The site on this DNA-binding protein poses a mixed chemical problem: nonpolar side chains on its helices lie among charged groups and polar loops, so a binder must cover the former without leaving the latter buried and unpaired. The binder is an antibody Fv. All structures and binding effects described here are computed predictions, not measurements.

Target sequence: MTSTEENIIERYGALLTLPQVAELLHRSPEGLRVTLTRDNDVSRKLLPARIKIGRRVLFKTAAVARLFAE

Starting Fv: VH: QVHLVQSGAEVKEPGSSVTVSCKASGGTYKNLYISWVRQAPGQGLEWMGGILMFFNLTTSAQRFQGRVTFTADESTTTVYMDLSSLRSDDTAVYYCARLELIFSSFNPGSAYYTIWSWGQGTLVTVSS VL: EIVMTQSPATLSLSSGERATLSCRASRSVRSRLAWYQQKPGQAPRLLIYDATTRATGFSARFAGSGSGTEFTLTISSLQSEDSAIYYCQQSFEPNAYTFGQGTKVEIK

In silico complex, binder last:
């Protein structure tokens, strides 16, 4: 039995796009983007995983996966 | 194995509200996504929305927006569905269901939630 | 919203026969299609997910196929315990999951 955390790590590369994170949270990409501009439970959990590479905003897969740890 | 146990049947007056509870037991419950589906007598299934417990994130089907609220108590692993302004056509069995995150082999880098396991159902009768 | 249409409404067959149930989506749902079995007085039970993957506890007699807009559930040798209503359901739209109206399978 493979946990959700393990599946996210196995199925994705080192970084997630915002649309991929939105799918994991059952959100639209725009809905998630708006959520991340505010101080709430979601943004407090996700912003530490966020990184920028050039103009691209991405998320560290391992950090996002830990939010689904059992 | 997670088991979903719902509160008992309710009889309600038109215009009132109902709260149905759904308790998860028998397993590990971190990051549960609990959704609700109803079924009117002799009819098909209608998805209402749900809540991703750890994130306190809710989704409601558009036809129920303004009337349905989902809340959770993480300490008891219980989700609540509140439906207000009840009408006779709200008479139905209300199921809670655990959603599971599916990593489809057909679409790498993509995931989605599907309805995985169901509670026993709660009959809500709205008298006319 | 995506409309799911099932046919036939009722399928009445003898034990041992092959049952074929159809489910059509009004727009592509890719592989994001599940089938549920519901017996009288019971909650639905997940039978097939991701179009073709059989849920634990169901015999290999059950097979799901299709993608996009056309999906089929096949029961290769119908048994008495298979008498139930079968629903298809799309998970393509995260805010608007929809079910087909169901196909009732009866044993003569």
């Amino acid at each position: 039995m493979t946990s959700t955390e393990e599946n996210i790590i196995e199925r994705y590369g080192a970084l997630l796009t915002l649309p991929q994170v939105a799918e994991l949270l059952h959100r639209s990409p725009e809905g998630l983007r708006v959520t991340l501009t505010r101080d709430n439970d979601v943004s407090r959990k996700l912003l530490p995983a966020r990184i920028k590479i050039g103009r691209r905003v991405l998320f560290k897969t391992a950090a996002v996966a830990r939010l689904f740890a059992e | 194995q997670v088991h979903l146990v719902q509160s008992g049947a309710e009889v309600k007056e038109p215009g009132s509200s109902v709260t149905v509870s759904c308790k998860a037991s028998g397993g590990t419950y971190k990051n549960l996504y609990i959704s609700w589906v109803r079924q009117a007598p002799g009819q098909g299934l209608e998805w209402m929305g749900g809540i991703l417990m750890f994130f306190n994130l809710t989704t409601s089907a558009q036809r129920f927006q303004g009337r349905v609220t989902f809340t959770a108590d993480e300490s008891t692993t219980t989700v609540y569905m509140d439906l207000s302004s009840l009408r006779s056509d709200d008479t139905a069995v209300y199921y809670c269901a655990r959603l599971e995150l599916i990593f489809s082999s057909f679409n790498p880098g993509s995931a989605y939630y599907t309805i995985w396991s169901w509670g026993q159902g709660t009959l809500v009768t709205v008298s006319s | 919203e995506i409309v799911m249409t099932q046919s036939p409404a009722t399928l009445s067959l003898s034990s041992g026969e092959r049952a074929t149930l159809s489910c059509r989506a009004s727009r592509s749902v890719r592989s994001r299609l599940a089938w549920y079995q519901q017996k009288p007085g019971q909650a639905p039970r997940l039978l097939i997910y991701d179009a073709t993957t059989r849920a634990t506890g169901f015999s290999a007699r059950f097979a799901g196929s299709g993608s996009g807009t056309e999906f089929t559930l096949t029961i290769s040798s119908l048994q008495s315990e298979d008498s139930a209503i079968y629903y298809c359901q799309q998970s393509f739209e995260p805010n608007a999951y929809t079910f087909g109206q169901g196909t009732k399978v009866e044993i003569k």

Binder residues are marked HC (heavy chain) or LC (light chain), and unmarked residues belong to the target. Numbering is sequential along each chain. Each mutant is compared with the parent sequence, the best design so far.

The first mutant changes HC Phe54 to Leu, HC Leu101 to Met, HC Tyr113 to Leu and LC Tyr97 to Thr. The original residues contact, respectively, Lys45, Leu24, both Leu24 and His26, and His26. These swaps are predicted to leave a much weaker binder. No reliable complex emerges, perhaps partly because both tyrosines' hydrogen bonds are removed.

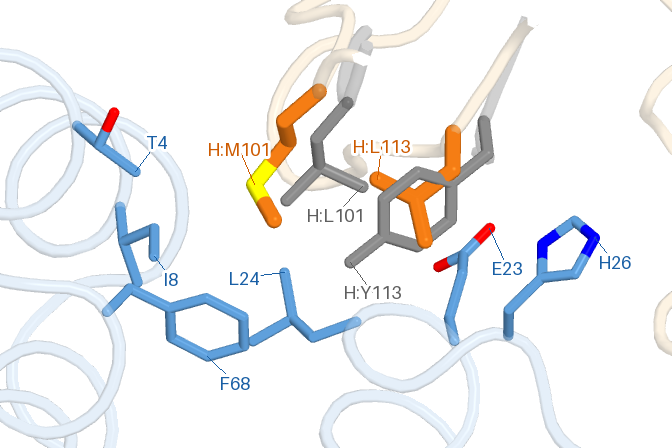
HC Leu101 to Met and HC Tyr113 to Leu near Leu24 and His26, with old side chains gray, new ones orange and target residues blue. Throughout, dashed lines are the polar contacts of just the one model drawn; the text counts only contacts that most of the models share.

HC Leu52 to Val, HC Leu101 to Phe, HC Phe103 to Leu and HC Tyr113 to Asn alter the packing on Leu24 through His26 and, at HC position 103, on Asn7, Ile8, Arg11 and Tyr12. With these swaps, predicted binding comes out far weaker. The pose is uncertain, but resizing four packing residues plausibly spoils the fit.

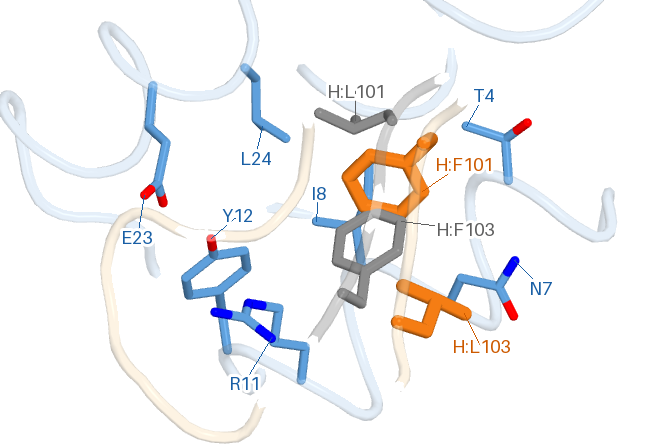
HC Phe103 to Leu and HC Leu101 to Phe near Ile8, Tyr12 and Leu24.

HC Phe103 to Arg replaces the same ring, while HC Ser110 to Thr changes a residue grazing Tyr12 and Glu23. Set against the parent sequence, the mutant's modelled binding is far inferior. No dependable pose is found; a positive charge probably suits neither nonpolar Ile8 nor cationic Arg11.

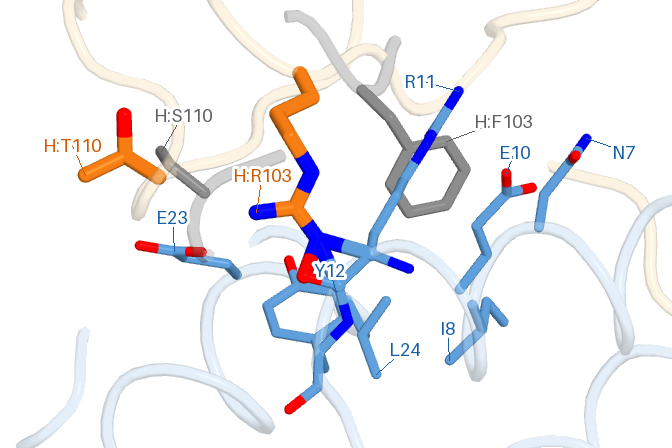
HC Phe103 to Arg and HC Ser110 to Thr near Arg11, Tyr12 and Glu23.

HC Tyr33 to Ile, HC Thr59 to Asp and HC Gly109 to Ser change residues hydrogen-bonded to His26, Arg27 and Gln20, respectively; HC Ser105 to Asn changes one without steady contact. Predicted affinity comes out behind the parent sequence. HC Asp59 gains a salt bridge to Arg27, apparently too little to offset lost hydrogen bonds, including those to His26, Gln20 and Arg11.

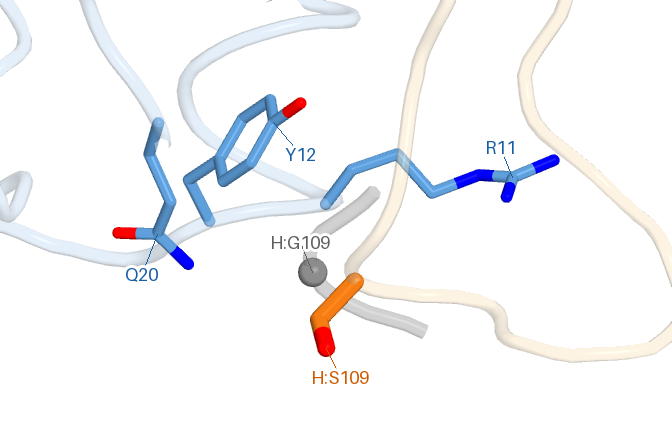
HC Gly109 to Ser near Arg11, Tyr12 and Gln20.

HC Leu57 to Tyr replaces a side chain resting on Arg27 and Val42, and LC Pro94 to Gln one lying against His26. According to the structural model, the pair greatly decreases binding. The tyrosine adds Leu25 and Thr35, the glutamine keeps the proline's contacts, and LC Tyr97 loses its packing on His26. These changes do not explain so large a drop.

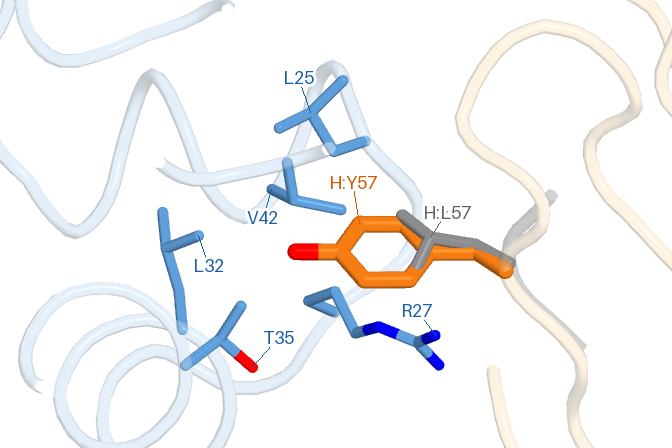
HC Leu57 to Tyr among Leu25, Arg27, Thr35 and Val42.

HC Lys30 to Arg changes a residue skimming Ala69 and Glu70, and HC Thr58 to Ile one whose backbone bonds to Arg27. Swapping in both is expected to give a stronger binder, and the mutant becomes the parent sequence. HC Ile58 keeps that bond, while HC Arg30 meets Ala69 and hydrogen-bonds to the backbone of Arg66 and Leu67. Arginine's multiple donors likely suit the carbonyls at this helix end, although neither swap is tested alone.

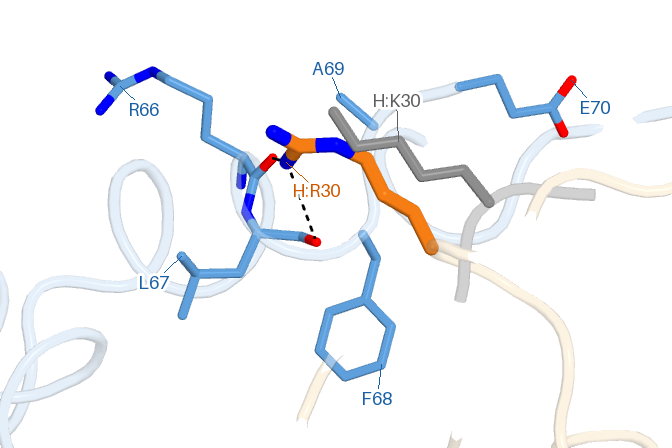
HC Lys30 to Arg beside Arg66, Leu67 and Ala69.

HC Phe54 to Val removes a ring from Lys45 and Leu67, and HC Gly109 to Gln alters the partner of Gln20. HC Leu99 to Phe and HC Ser110 to Asp change marginal contacts with His26 and with Tyr12 and Glu23. With all four, computed binding comes out much weaker. HC Phe99 covers His26 and HC Gln109 reaches Arg11 and Tyr12, but HC Val54 offers only a backbone bond to Lys45. Lost ring packing and lost bonds to Gln20 and Glu23 may outweigh the gains.

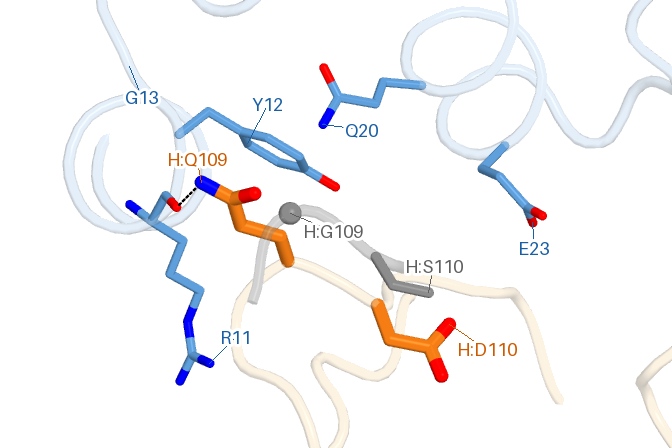
HC Gly109 to Gln and HC Ser110 to Asp near Tyr12, Gln20 and Glu23.

HC Phe54 to Lys and HC Ser110 to Leu revisit two of those contacts, alongside HC Ala111 to Lys and LC Pro94 to Ala, where the original backbones bond to Glu23 and His26. Against the parent sequence, predicted binding proves far inferior. The complex is unresolved; repulsion between HC Lys54 and Lys45 is one possible cause.

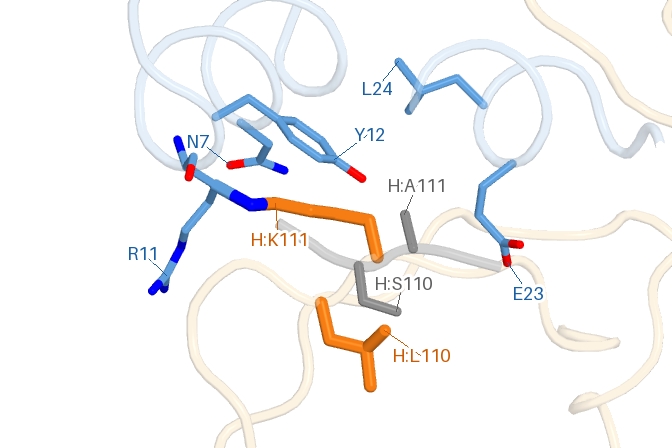
HC Ala111 to Lys and HC Ser110 to Leu near Tyr12 and Glu23.

HC Thr28 to Asn, HC Asn31 to Glu, HC Leu52 to Phe and LC Tyr97 to Leu replace partners of Glu70, the Phe68 backbone, Leu25 and His26, respectively. Modelled affinity comes out ahead, and all four swaps are carried forward. HC Asn28 takes over the bond to Phe68, HC Glu31 bonds to Thr4, and HC Phe52 stays on Leu25. The wider polar network may compensate for His26 losing its hydrogen bonds to LC position 97 and HC Tyr33.

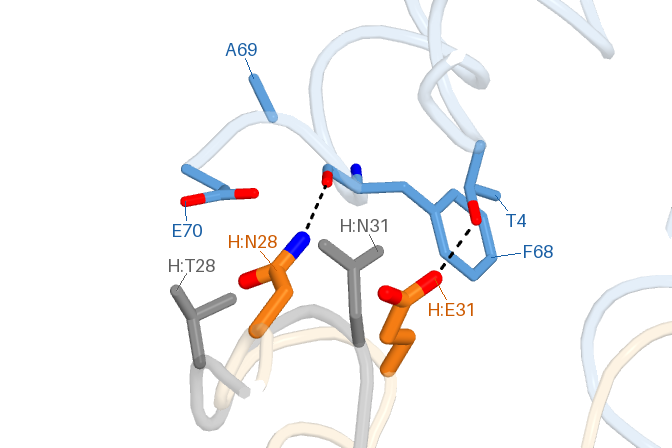
HC Asn31 to Glu and HC Thr28 to Asn near Thr4, Phe68 and Glu70.

HC Tyr33 to Val takes a ring off His26, and LC Asn95 to Glu changes a residue just reaching Ser28. HC Ser105 to Arg and HC Tyr112 to His affect positions without lasting contacts. The model indicates that this set increases binding, making it the parent sequence. LC Glu95 forms a salt bridge with Arg27 and hydrogen-bonds to both the side chain and backbone of Ser28. It is the likeliest contributor, since the other three make little or no contact, but its effect is not isolated.

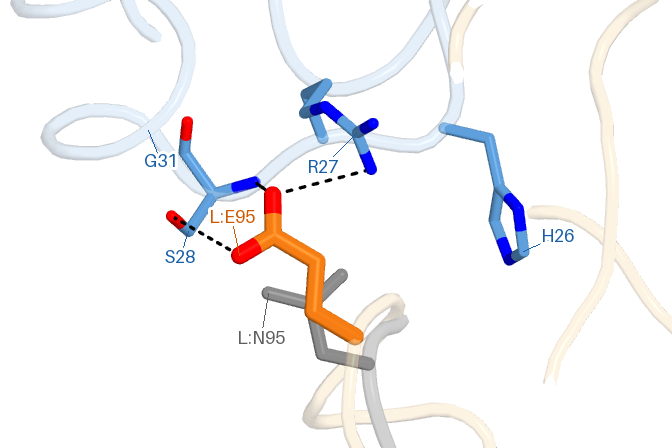
LC Asn95 to Glu beside Arg27 and Ser28.

HC Val33 to Ile, HC Phe52 to Tyr, HC Phe103 to Lys and HC Gly109 to Thr alter a faint contact with His26 and firmer ones with Leu25, the Ile8 patch and Gln20. These swaps are predicted to leave a far weaker binder. No credible pose results; lysine near Arg11 and a branched residue in place of glycine could both interfere.

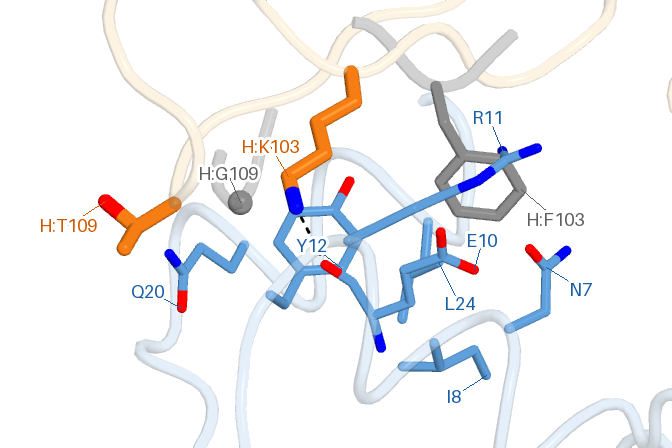
HC Phe103 to Lys and HC Gly109 to Thr near Ile8, Arg11 and Gln20.

HC Glu31 to Asp and LC Glu95 to Asp shorten the acids engaging Thr4 and the Arg27–Ser28 loop. They accompany HC Phe52 to Leu, on Leu25, and LC Ser91 to Asp, which had no steady partner. With these, expected binding comes out weaker. HC Asp31 still bonds to Thr4 and HC Leu52 still meets Leu25, but LC Asp95 loses its hold on the loop, suggesting that the charge needs glutamate's reach.

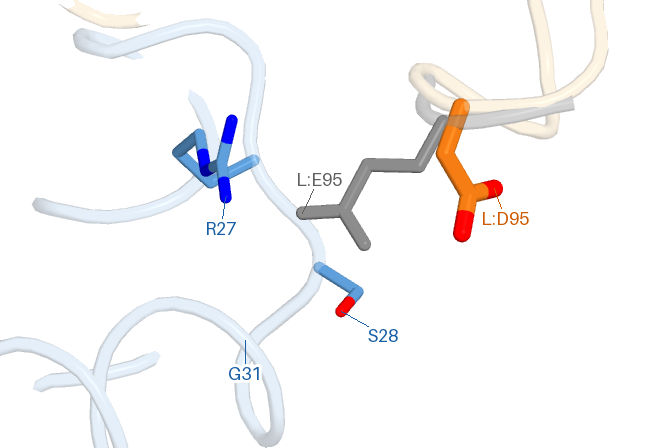
LC Glu95 to Asp near Arg27 and Ser28.

HC Phe54 to Leu changes the packing on Lys45 and Leu67, while LC Pro94 to Thr, LC Glu95 to Leu and LC Leu97 to Ile remodel the loop facing His26 through Ser28. Compared with the parent sequence, computed binding is far inferior. The geometry is uncertain, but leucine cannot supply glutamate's salt bridge, which may contribute.

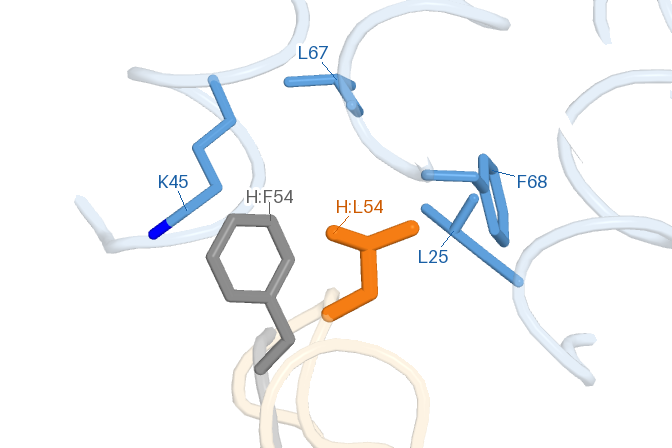
HC Phe54 to Leu near Lys45 and Leu67, overlaid on the parent's pose.

HC Glu31 to Val and HC Gly109 to Asp change the partners of Thr4 and Gln20. HC Phe54 to Trp and HC Phe55 to Tyr modify rings that together cover Leu25, Val42, Lys45 and Leu67. Predicted affinity comes out far behind. No trustworthy pose is obtained; larger, more polar rings may fit this largely nonpolar patch poorly.

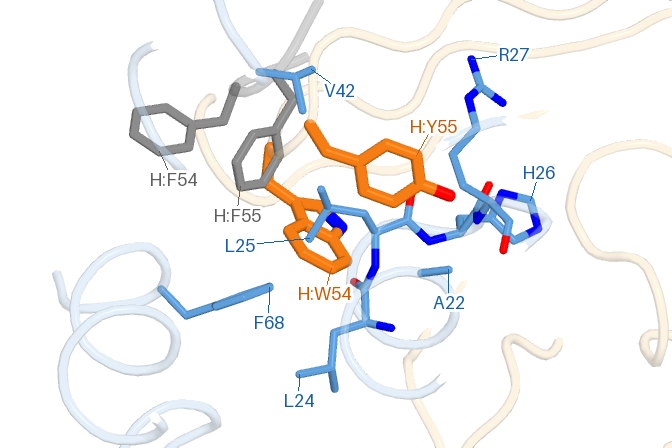
HC Phe55 to Tyr and HC Phe54 to Trp near Leu25 and Val42, overlaid on the parent's pose.

HC Glu31 to Tyr, HC Leu57 to Ile, HC Gly109 to Phe and HC Ser110 to Asp affect contacts that include Thr4, Val42, Gln20 and, marginally, Glu23. According to the model, they sharply decrease binding. Without a settled pose, crowding at HC position 109 and repulsion from Glu23 remain conjectures.

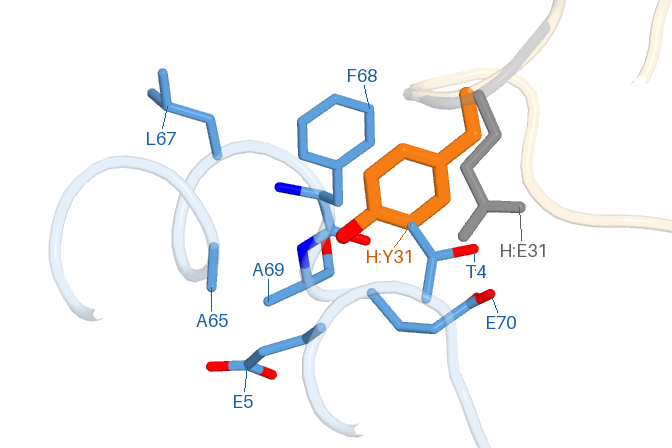
HC Glu31 to Tyr near Thr4 and Phe68, overlaid on the parent's pose.

HC Asn56 to Tyr changes a residue brushing Asp41. HC Leu57 to Met, HC Leu99 to Ser and HC Phe103 to Glu replace side chains lying on the Leu25 patch, His26 and the Ile8 patch. Swapping these in is expected to leave a much weaker binder. The mutant cannot be placed reliably, possibly because two nonpolar packing residues become polar.

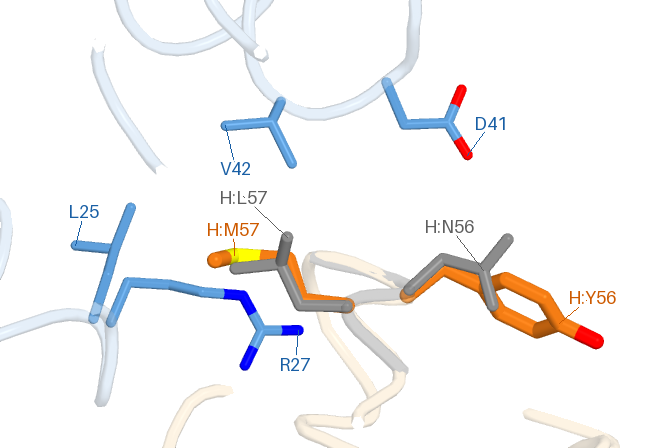
HC Leu57 to Met and HC Asn56 to Tyr near Leu25, Asp41 and Val42.

HC Phe54 to Arg replaces the ring on Lys45 and Leu67, and LC Arg32 to Gly removes the salt-bridge partner of Glu23. With both, modelled binding comes out weaker. HC Arg54 turns to Phe68 and the Ala69 backbone, HC Asn28 loses its contacts, and LC Gly32 holds nothing steadily. Either swap could account for the decline.

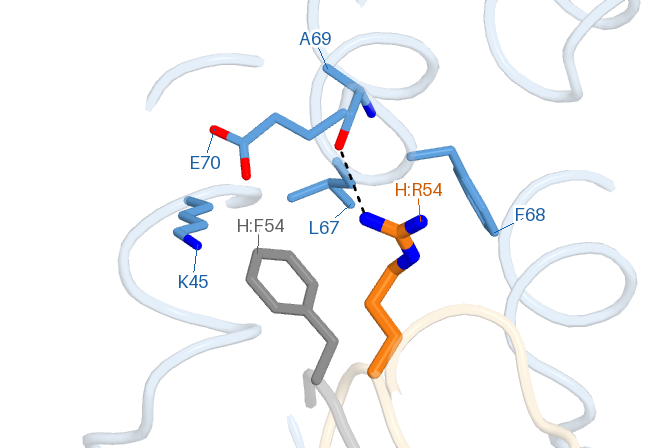
HC Phe54 to Arg among Lys45, Leu67, Phe68 and Ala69.

HC Phe52 to Trp, HC Ile58 to Leu, HC Gly109 to Glu and LC Arg32 to Gly change residues touching Leu25, Arg27 (lightly), Gln20 and Glu23. Set against the parent sequence, predicted binding is far inferior. No clear pose emerges; losing both glycine's flexibility and the salt bridge is a plausible cause.

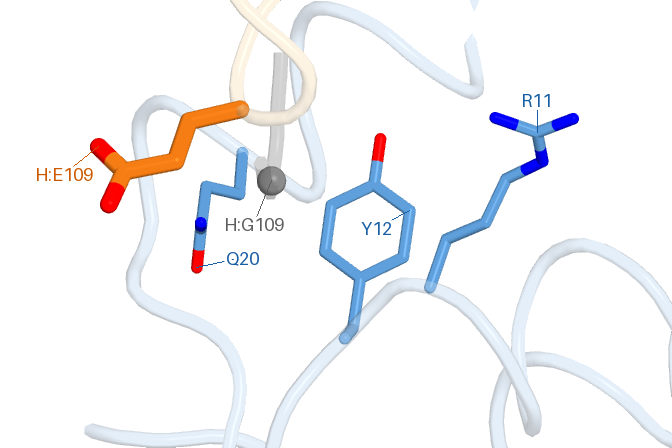
HC Gly109 to Glu near Tyr12 and Gln20, overlaid on the parent's pose.

The best design is the tenth mutant, predicted to bind far more strongly than the starting Fv. Its accumulated swaps give HC Asn28, HC Arg30, HC Glu31, HC Val33, HC Phe52, HC Ile58, HC Arg105, HC His112, LC Glu95 and LC Leu97.

Final Fv: VH: QVHLVQSGAEVKEPGSSVTVSCKASGGNYRELVISWVRQAPGQGLEWMGGIFMFFNLITSAQRFQGRVTFTADESTTTVYMDLSSLRSDDTAVYYCARLELIFSRFNPGSAHYTIWSWGQGTLVTVSS VL: EIVMTQSPATLSLSSGERATLSCRASRSVRSRLAWYQQKPGQAPRLLIYDATTRATGFSARFAGSGSGTEFTLTISSLQSEDSAIYYCQQSFEPEALTFGQGTKVEIK

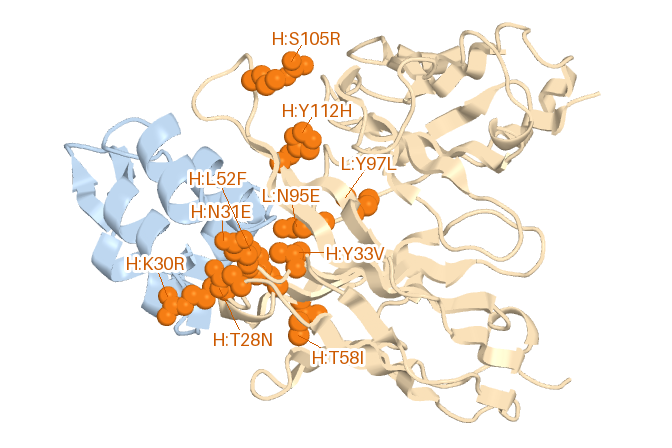
The final complex, with the target pale blue, the binder pale orange and side chains differing from the start as orange spheres.

The predictions favor a nonpolar core edged with well-placed polar groups. HC Phe52, HC Phe54, HC Phe55 and HC Leu57 cover the surface around Leu25, Val42 and Leu67. HC Phe103 lies on Ile8 and Tyr12, while HC Tyr113 and LC Pro94 meet His26. Around these, the favored residues are hydrogen-bond donors at HC positions 28 and 30 for the target's C-terminal backbone, an acceptor at HC position 31 for Thr4, LC Arg32 for Glu23, and an acid as long as glutamate at LC position 95 for Arg27 and Ser28. The tyrosines at HC position 33 and LC position 97 appear dispensable.

The predictions disfavor charge at HC positions 54 and 103, any tested side chain in place of HC Gly109, and the tested replacements of HC Leu57, HC Tyr113 and LC Pro94. Because every mutant combines swaps, these preferences are inferred from patterns rather than isolated effects.